# Side-chain changes in a minibinder for a Streptomyces phosphopantetheine-binding protein

The target was a phosphopantetheine-binding protein from Streptomyces.

Target sequence: MPPLTYGQVTRAVLDAITAVLPTADVSGVTPHSKWCELEADSIDRVEILCKTAELLDLPAPDARLEGVPTVGALIQGVMASHAHPPACPGSDTFWTTQPGEQT

Starting sequence of the 94-residue minibinder: SRRAFEERLERAERLMRVILSWPVRYRRAVEERLRNDPGLSREEAARLERGLAEVSESAERLIGIHFEELARRFPGRAGPEFPEVLRRAARAAA

All structures and binding outcomes described here were computed, and none was measured in an assay.

## Trial 1: R73->E

R73, in the binder's second helix, lay against the target's D41 and formed a salt bridge with it. Computationally, the binder carrying R73->E bound far less favorably than the parent sequence, and the mutation was dropped. No reliable bound arrangement emerged. Reversing the charge probably turned attraction to D41 into repulsion.

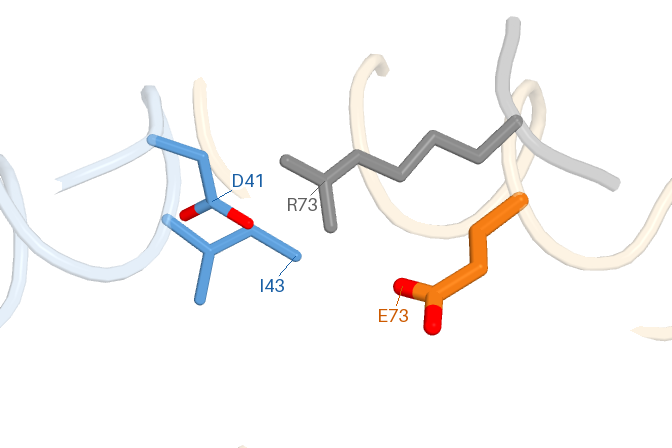
R73->E beside target D41 and I43, with the old side chain in gray, the new one in orange and target residues in blue. Here and below, any dashes link polar atoms that lie close in one sampled model; a bond that most other predictions lack is treated as absent in the text.

## Trial 2: S56->E

S56, also in the binder's second helix, had no lasting contact with the target. With S56->E, predicted binding improved, and the mutation entered the parent sequence. The glutamate found no steady partner either, so the contacts did not explain the gain. Glutamate favors helices more than serine does and may have steadied the binder itself.

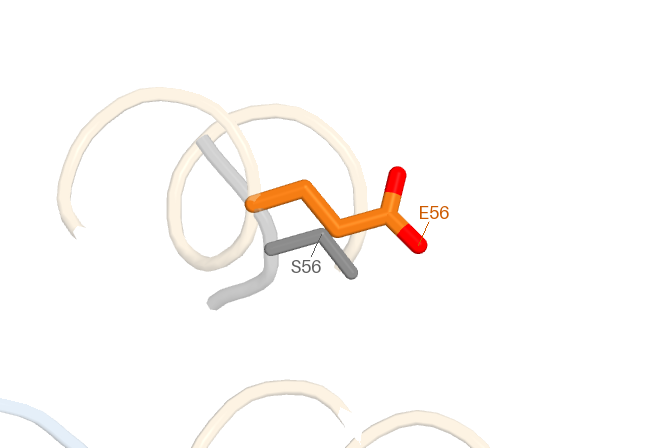
S56->E, with no target residue near enough to be drawn.

## Trial 3: R11->T

From the binder's first helix, R11 formed salt bridges with the target's D44 and E47. When it came to R11->T, modelled binding got much worse, and arginine was retained. The variant could not be placed on the target with confidence. Threonine, short and neutral, presumably had neither the reach nor the charge to engage this acidic patch.

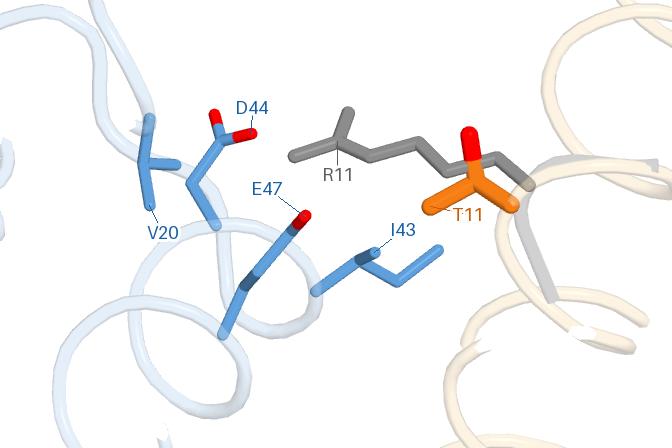
R11->T laid onto the earlier design's pose, with target V20, I43, D44 and E47.

## Trial 4: E69->R

The binder's E69, in the second helix, rested on the target's I43, close to the like charge of D41. Swapping in E69->R gave a weaker predicted binder, which was set aside.

The arginine lay against the target's S42, hydrogen-bonded to its backbone and formed a salt bridge with target E66, but it also approached the positive R45. Elsewhere, binder V18 gained contact with target E54, while binder L62 lost target V46. Exchanging one repulsion for another, and giving up nonpolar contact with I43 and V46, may have outweighed the new polar bonds.

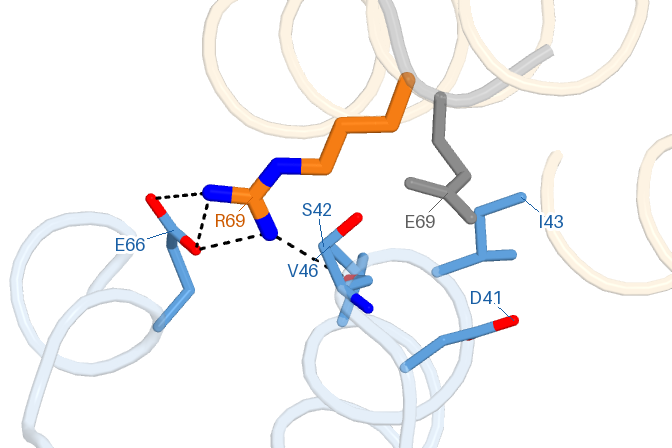
E69->R among target D41, S42, I43, V46 and E66.

## Trial 5: L62->I

L62 extended from the binder's second helix onto the target's V46, P61 and A63. In the computation, the binder carrying L62->I compared very unfavorably with the parent sequence, so leucine stayed. No dependable complex was obtained. Isoleucine matches leucine in size and hydrophobicity but branches nearer the backbone, which suggested that this nonpolar site was sensitive to shape.

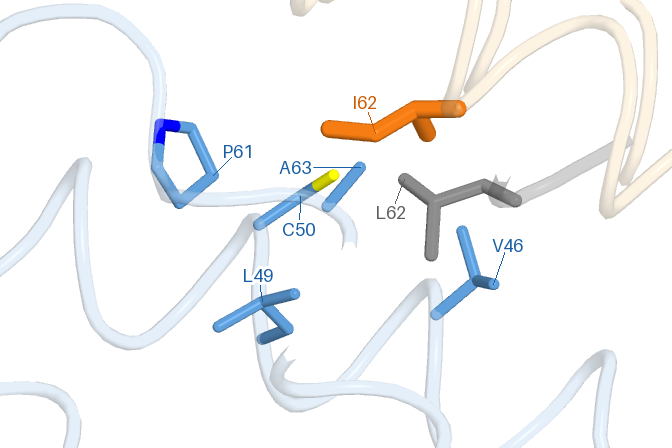
L62->I with target V46, L49, C50, P61 and A63.

## Trial 6: R61->Y

R61, in the binder's second helix, leaned on the target's A63. With R61->Y, binding was predicted to weaken, and the mutation was not kept. Tyrosine still touched A63, but binder S58 lost its hydrogen bonds to the backbone of target P61 and A63, and binder L62 came away from P61. The rigid ring may have displaced these neighbors where the flexible arginine had accommodated them.

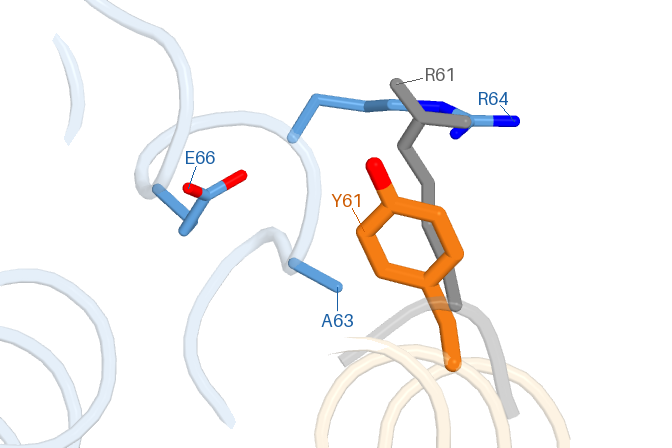
R61->Y next to target A63, R64 and E66.

## Trial 7: I65->P

The binder's I65, within the second helix, lay against the target's E66. For I65->P, computed binding got worse, and the parent sequence stood. Proline made no persistent target contact, although binder L62 now reached target E66 and binder H66 reached target V46. Proline lacks the backbone hydrogen needed for regular helical bonding, so local distortion probably added to the cost of the lost contact.

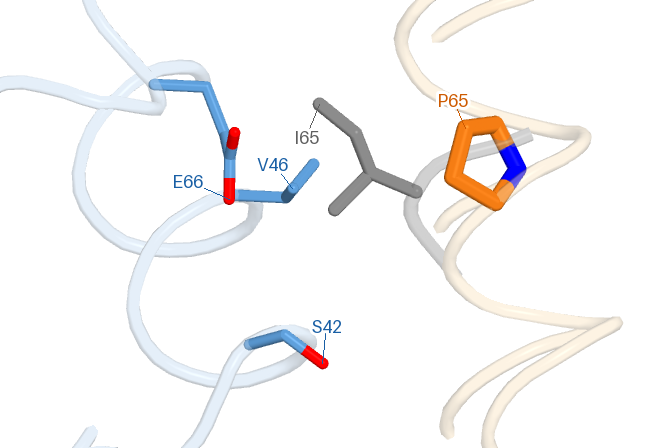
I65->P with target S42, V46 and E66.

## Trial 8: L62->N

The binder's L62, seated on the target's V46, P61 and A63, was next replaced by asparagine. Swapping in L62->N left a far weaker binder in the prediction, and it was discarded. The bound position became uncertain. Asparagine branches where leucine does, but its polar amide would be poorly satisfied on this surface. Together with the isoleucine result, this suggested a need for both leucine's shape and its nonpolar character.

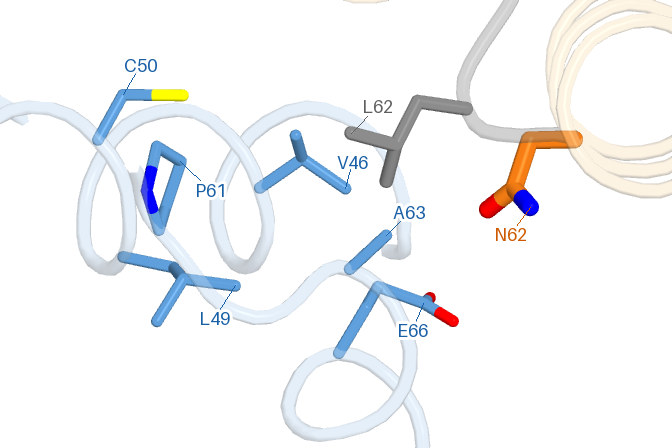
L62->N surrounded by target V46, L49, C50, P61, A63 and E66.

## Trial 9: S58->F

S58, in the binder's second helix, hydrogen-bonded to the backbone of the target's P61 and A63. Computationally, the binder carrying S58->F bound much less favorably than the parent sequence, and serine remained. No trustworthy docked structure resulted. Phenylalanine could not supply those hydrogen bonds, and its ring was probably too large for a position so close to the target's main chain.

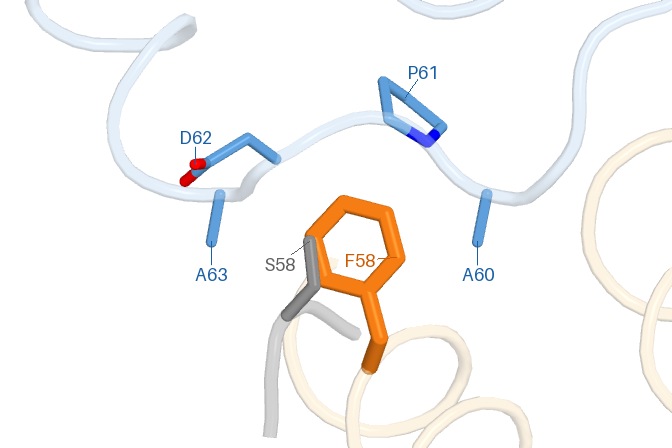
S58->F facing target A60, P61, D62 and A63.

## Trial 10: R73->E

The charge reversal at binder position 73 was tried again, now with E56 present and R73 still paired with the target's D41. With R73->E, predicted binding weakened sharply, and the mutation was again rejected. As before, the binder had no well-defined placement, consistent with a penalty for setting a carboxylate opposite D41.

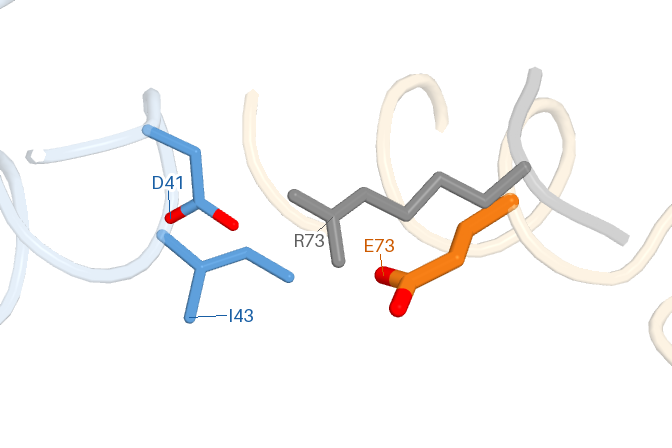
R73->E superimposed on the earlier design's pose, with target D41 and I43.

## Trial 11: W22->F

W22, in the binder's first helix, covered the target's C50, A53, A60 and P61 and hydrogen-bonded to the backbone of P59. When it came to W22->F, modelled binding got much better, and the mutation joined E56 in the parent sequence.

Phenylalanine kept the nonpolar contacts and also lay against target E54 and P59. It gave up the indole's hydrogen bond, and binder S58 lost its bond to target A63. The smaller ring probably fitted more snugly between the target's helix and the adjoining loop, enough to outweigh those losses.

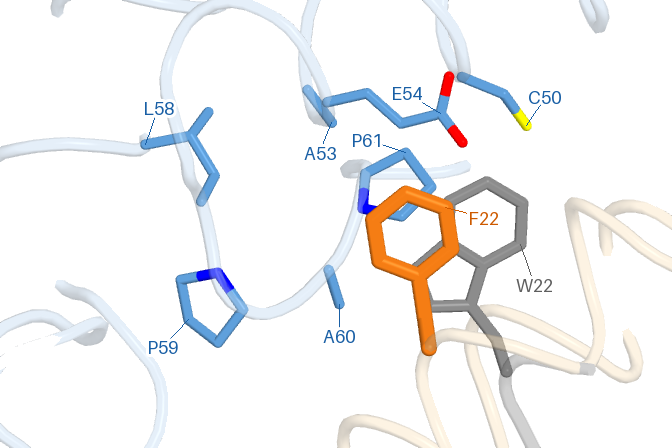
W22->F with target C50, A53, E54, L58, P59, A60 and P61.

## Trial 12: F22->P

The binder's new F22 touched the target's C50, A53, E54, P59, A60 and P61. Swapping in F22->P produced a much weaker predicted binder, so phenylalanine was kept.

Proline held on to A60 alone. Binder L15 moved from target V46 to C50, binder Y26 left target P59 and met F94 and W95, and binder R8 lost its salt bridge with target D41. Proline probably left the site underfilled and disturbed the helix. Of the residues tried here, phenylalanine appeared best sized.

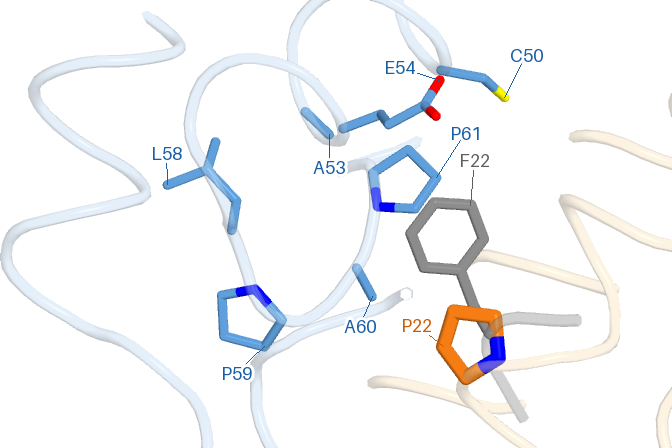
F22->P beside target C50, A53, E54, L58, P59, A60 and P61.

## Trial 13: R25->K

R25, in the binder's first helix, had no regular partner on the target. In the computation, the binder carrying R25->K bound comparably to the parent sequence, which was left unchanged.

Lysine formed a salt bridge with the target's D57. Binder R47, L48 and V55 gained contacts with target D92, G90 and F94, respectively, while binder Y26 lost its hydrogen bond to the backbone of target A87. These changes may have offset one another, and a salt bridge at the edge of an interface often adds little.

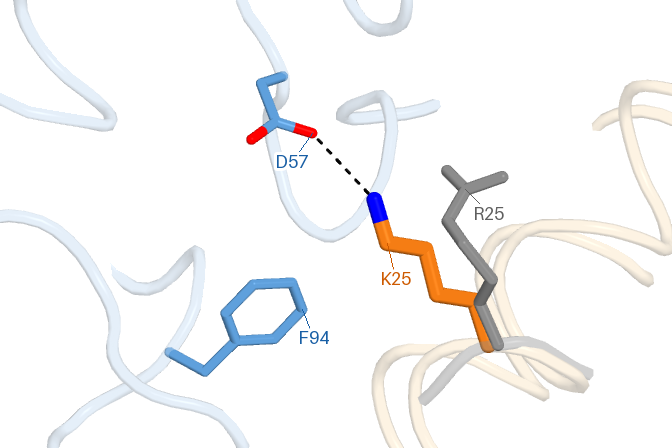
R25->K with target D57 and F94.

## Trial 14: H66->V

The binder's H66, in the second helix, rested on the target's I43. With H66->V, computed binding improved, and the mutation was carried forward alongside E56 and F22.

Valine kept the contact with I43. Binder I19, R33 and E69 gained contacts with target V46, P89 and D41, respectively, although E69 lost a hydrogen bond to target S42. A compact hydrocarbon probably suited the isoleucine better than a polar imidazole had, and may have let the surrounding surfaces settle closer together.

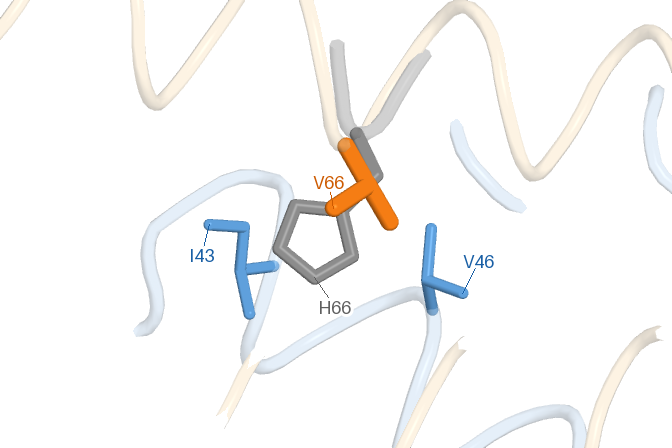
H66->V next to target I43 and V46.

## Trial 15: I65->V

By this stage, the binder's I65 touched the target's V46 as well as E66. For I65->V, predicted binding stayed about where it was, and the mutation was not adopted. Valine preserved those contacts and also met target S42. Isoleucine's extra carbon thus seemed dispensable, and the earlier proline result more likely reflected helix disruption and lost contact than a strict size requirement.

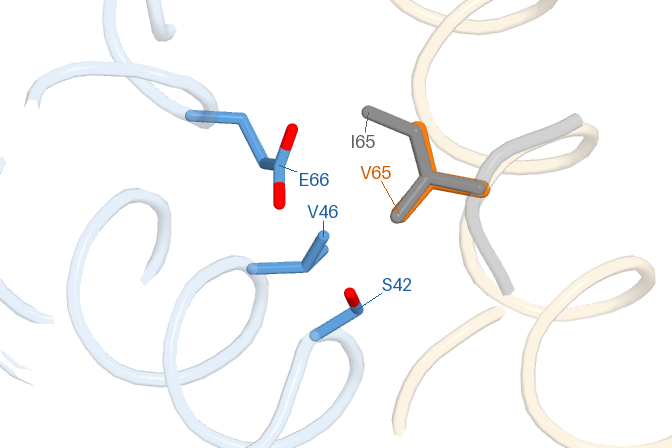
I65->V among target S42, V46 and E66.

## Trial 16: L70->I

L70, in the binder's second helix, sat against the target's I43. Swapping in L70->I gave a binder predicted to perform much like the parent sequence, which kept its leucine. Isoleucine maintained the contact, while binder R11 newly touched I43 and binder V66 reached target V46. The same exchange had been very costly at position 62, so position 70 apparently needed a nonpolar surface without so exact a shape.

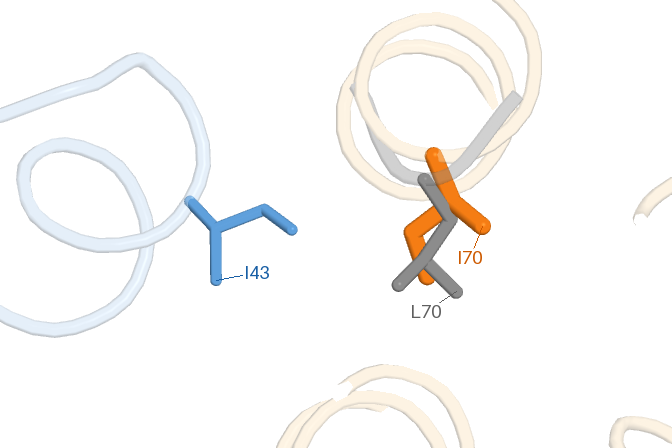
L70->I beside target I43.

## Trial 17: E81->Y

E81 lay in the binder's third helix and did not steadily engage the target. Computationally, the binder carrying E81->Y bound about as well as the parent sequence, and glutamate stayed. Tyrosine likewise had no stable target contact, and the only addition was between binder V66 and target V46. The position was probably too remote for its charge or size to matter much.

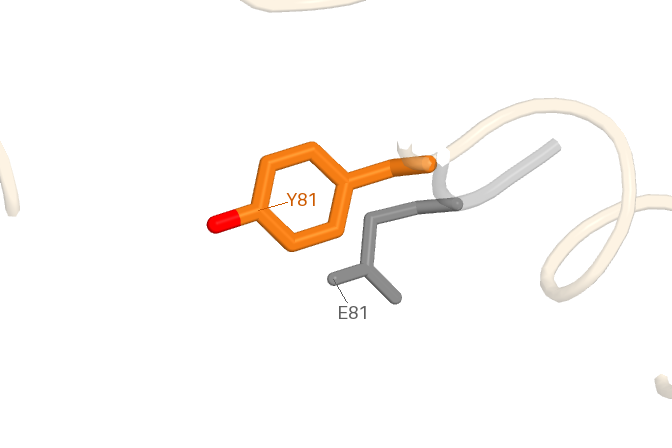
E81->Y, with no target residue within drawing range.

## Trial 18: V30->W

V30, in the binder's first helix, met the target's P89. With V30->W, modelled binding held steady, and the mutation was not taken up. Despite its size, tryptophan only grazed P89. Aromatic rings often stack well on proline, but this one seemed to find room without forming a useful contact.

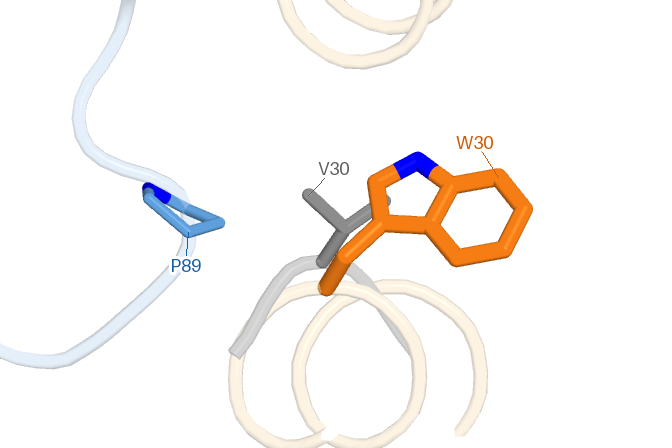
V30->W next to target P89.

## The resulting design

The best design combined S56->E, W22->F and H66->V. It was predicted to bind far better than the starting sequence, and its interface was modelled with confidence.

Final sequence: SRRAFEERLERAERLMRVILSFPVRYRRAVEERLRNDPGLSREEAARLERGLAEVEESAERLIGIVFEELARRFPGRAGPEFPEVLRRAARAAA

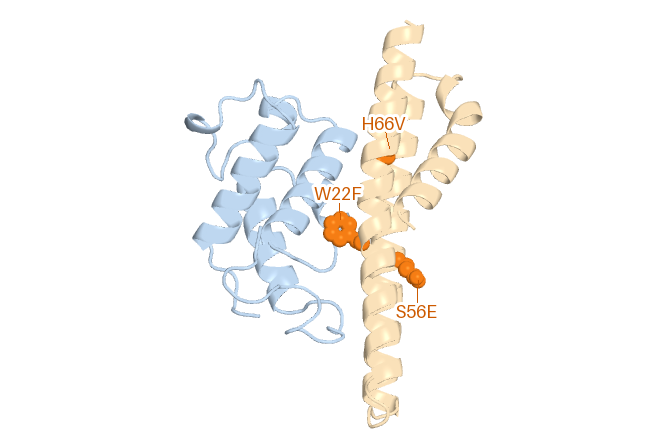
The whole final complex, with the target in pale blue, the binder in pale orange and side chains that differ from the start as orange spheres.

## What the predictions favored

The predictions favored positive side chains facing the target's acidic residues, with binder R11 at D44 and E47 and binder R73 at D41. Simple charge matching did not extend to binder position 69, where glutamate was preferred to arginine despite lying near D41.

On the nonpolar surface, they favored a close fit over bulk. This meant phenylalanine at binder position 22 against target C50, A53 and P59 to P61, leucine at 62 against target V46, P61 and A63, and valine at 66 against target I43. The small, hydrogen-bonding S58 suited the target backbone at P61, and the flexible R61 beside it was preferred to tyrosine. Binder positions 65 and 70 accepted conservative aliphatic replacements, while 25, 30 and 81 were indifferent to the changes tried. Glutamate was favored at 56 without any steady target contact.

In the final model, binder L15 and I19 also covered target V46, while Y26, A29, R33 and L48 held the target loop around P89, though none of these was mutated. The changes to avoid, according to the predictions, were removing the charge at binder position 11 or reversing it at 73, placing a bulky ring at 58, altering shape or polarity at 62, and introducing proline into the contact helices at 22 or 65.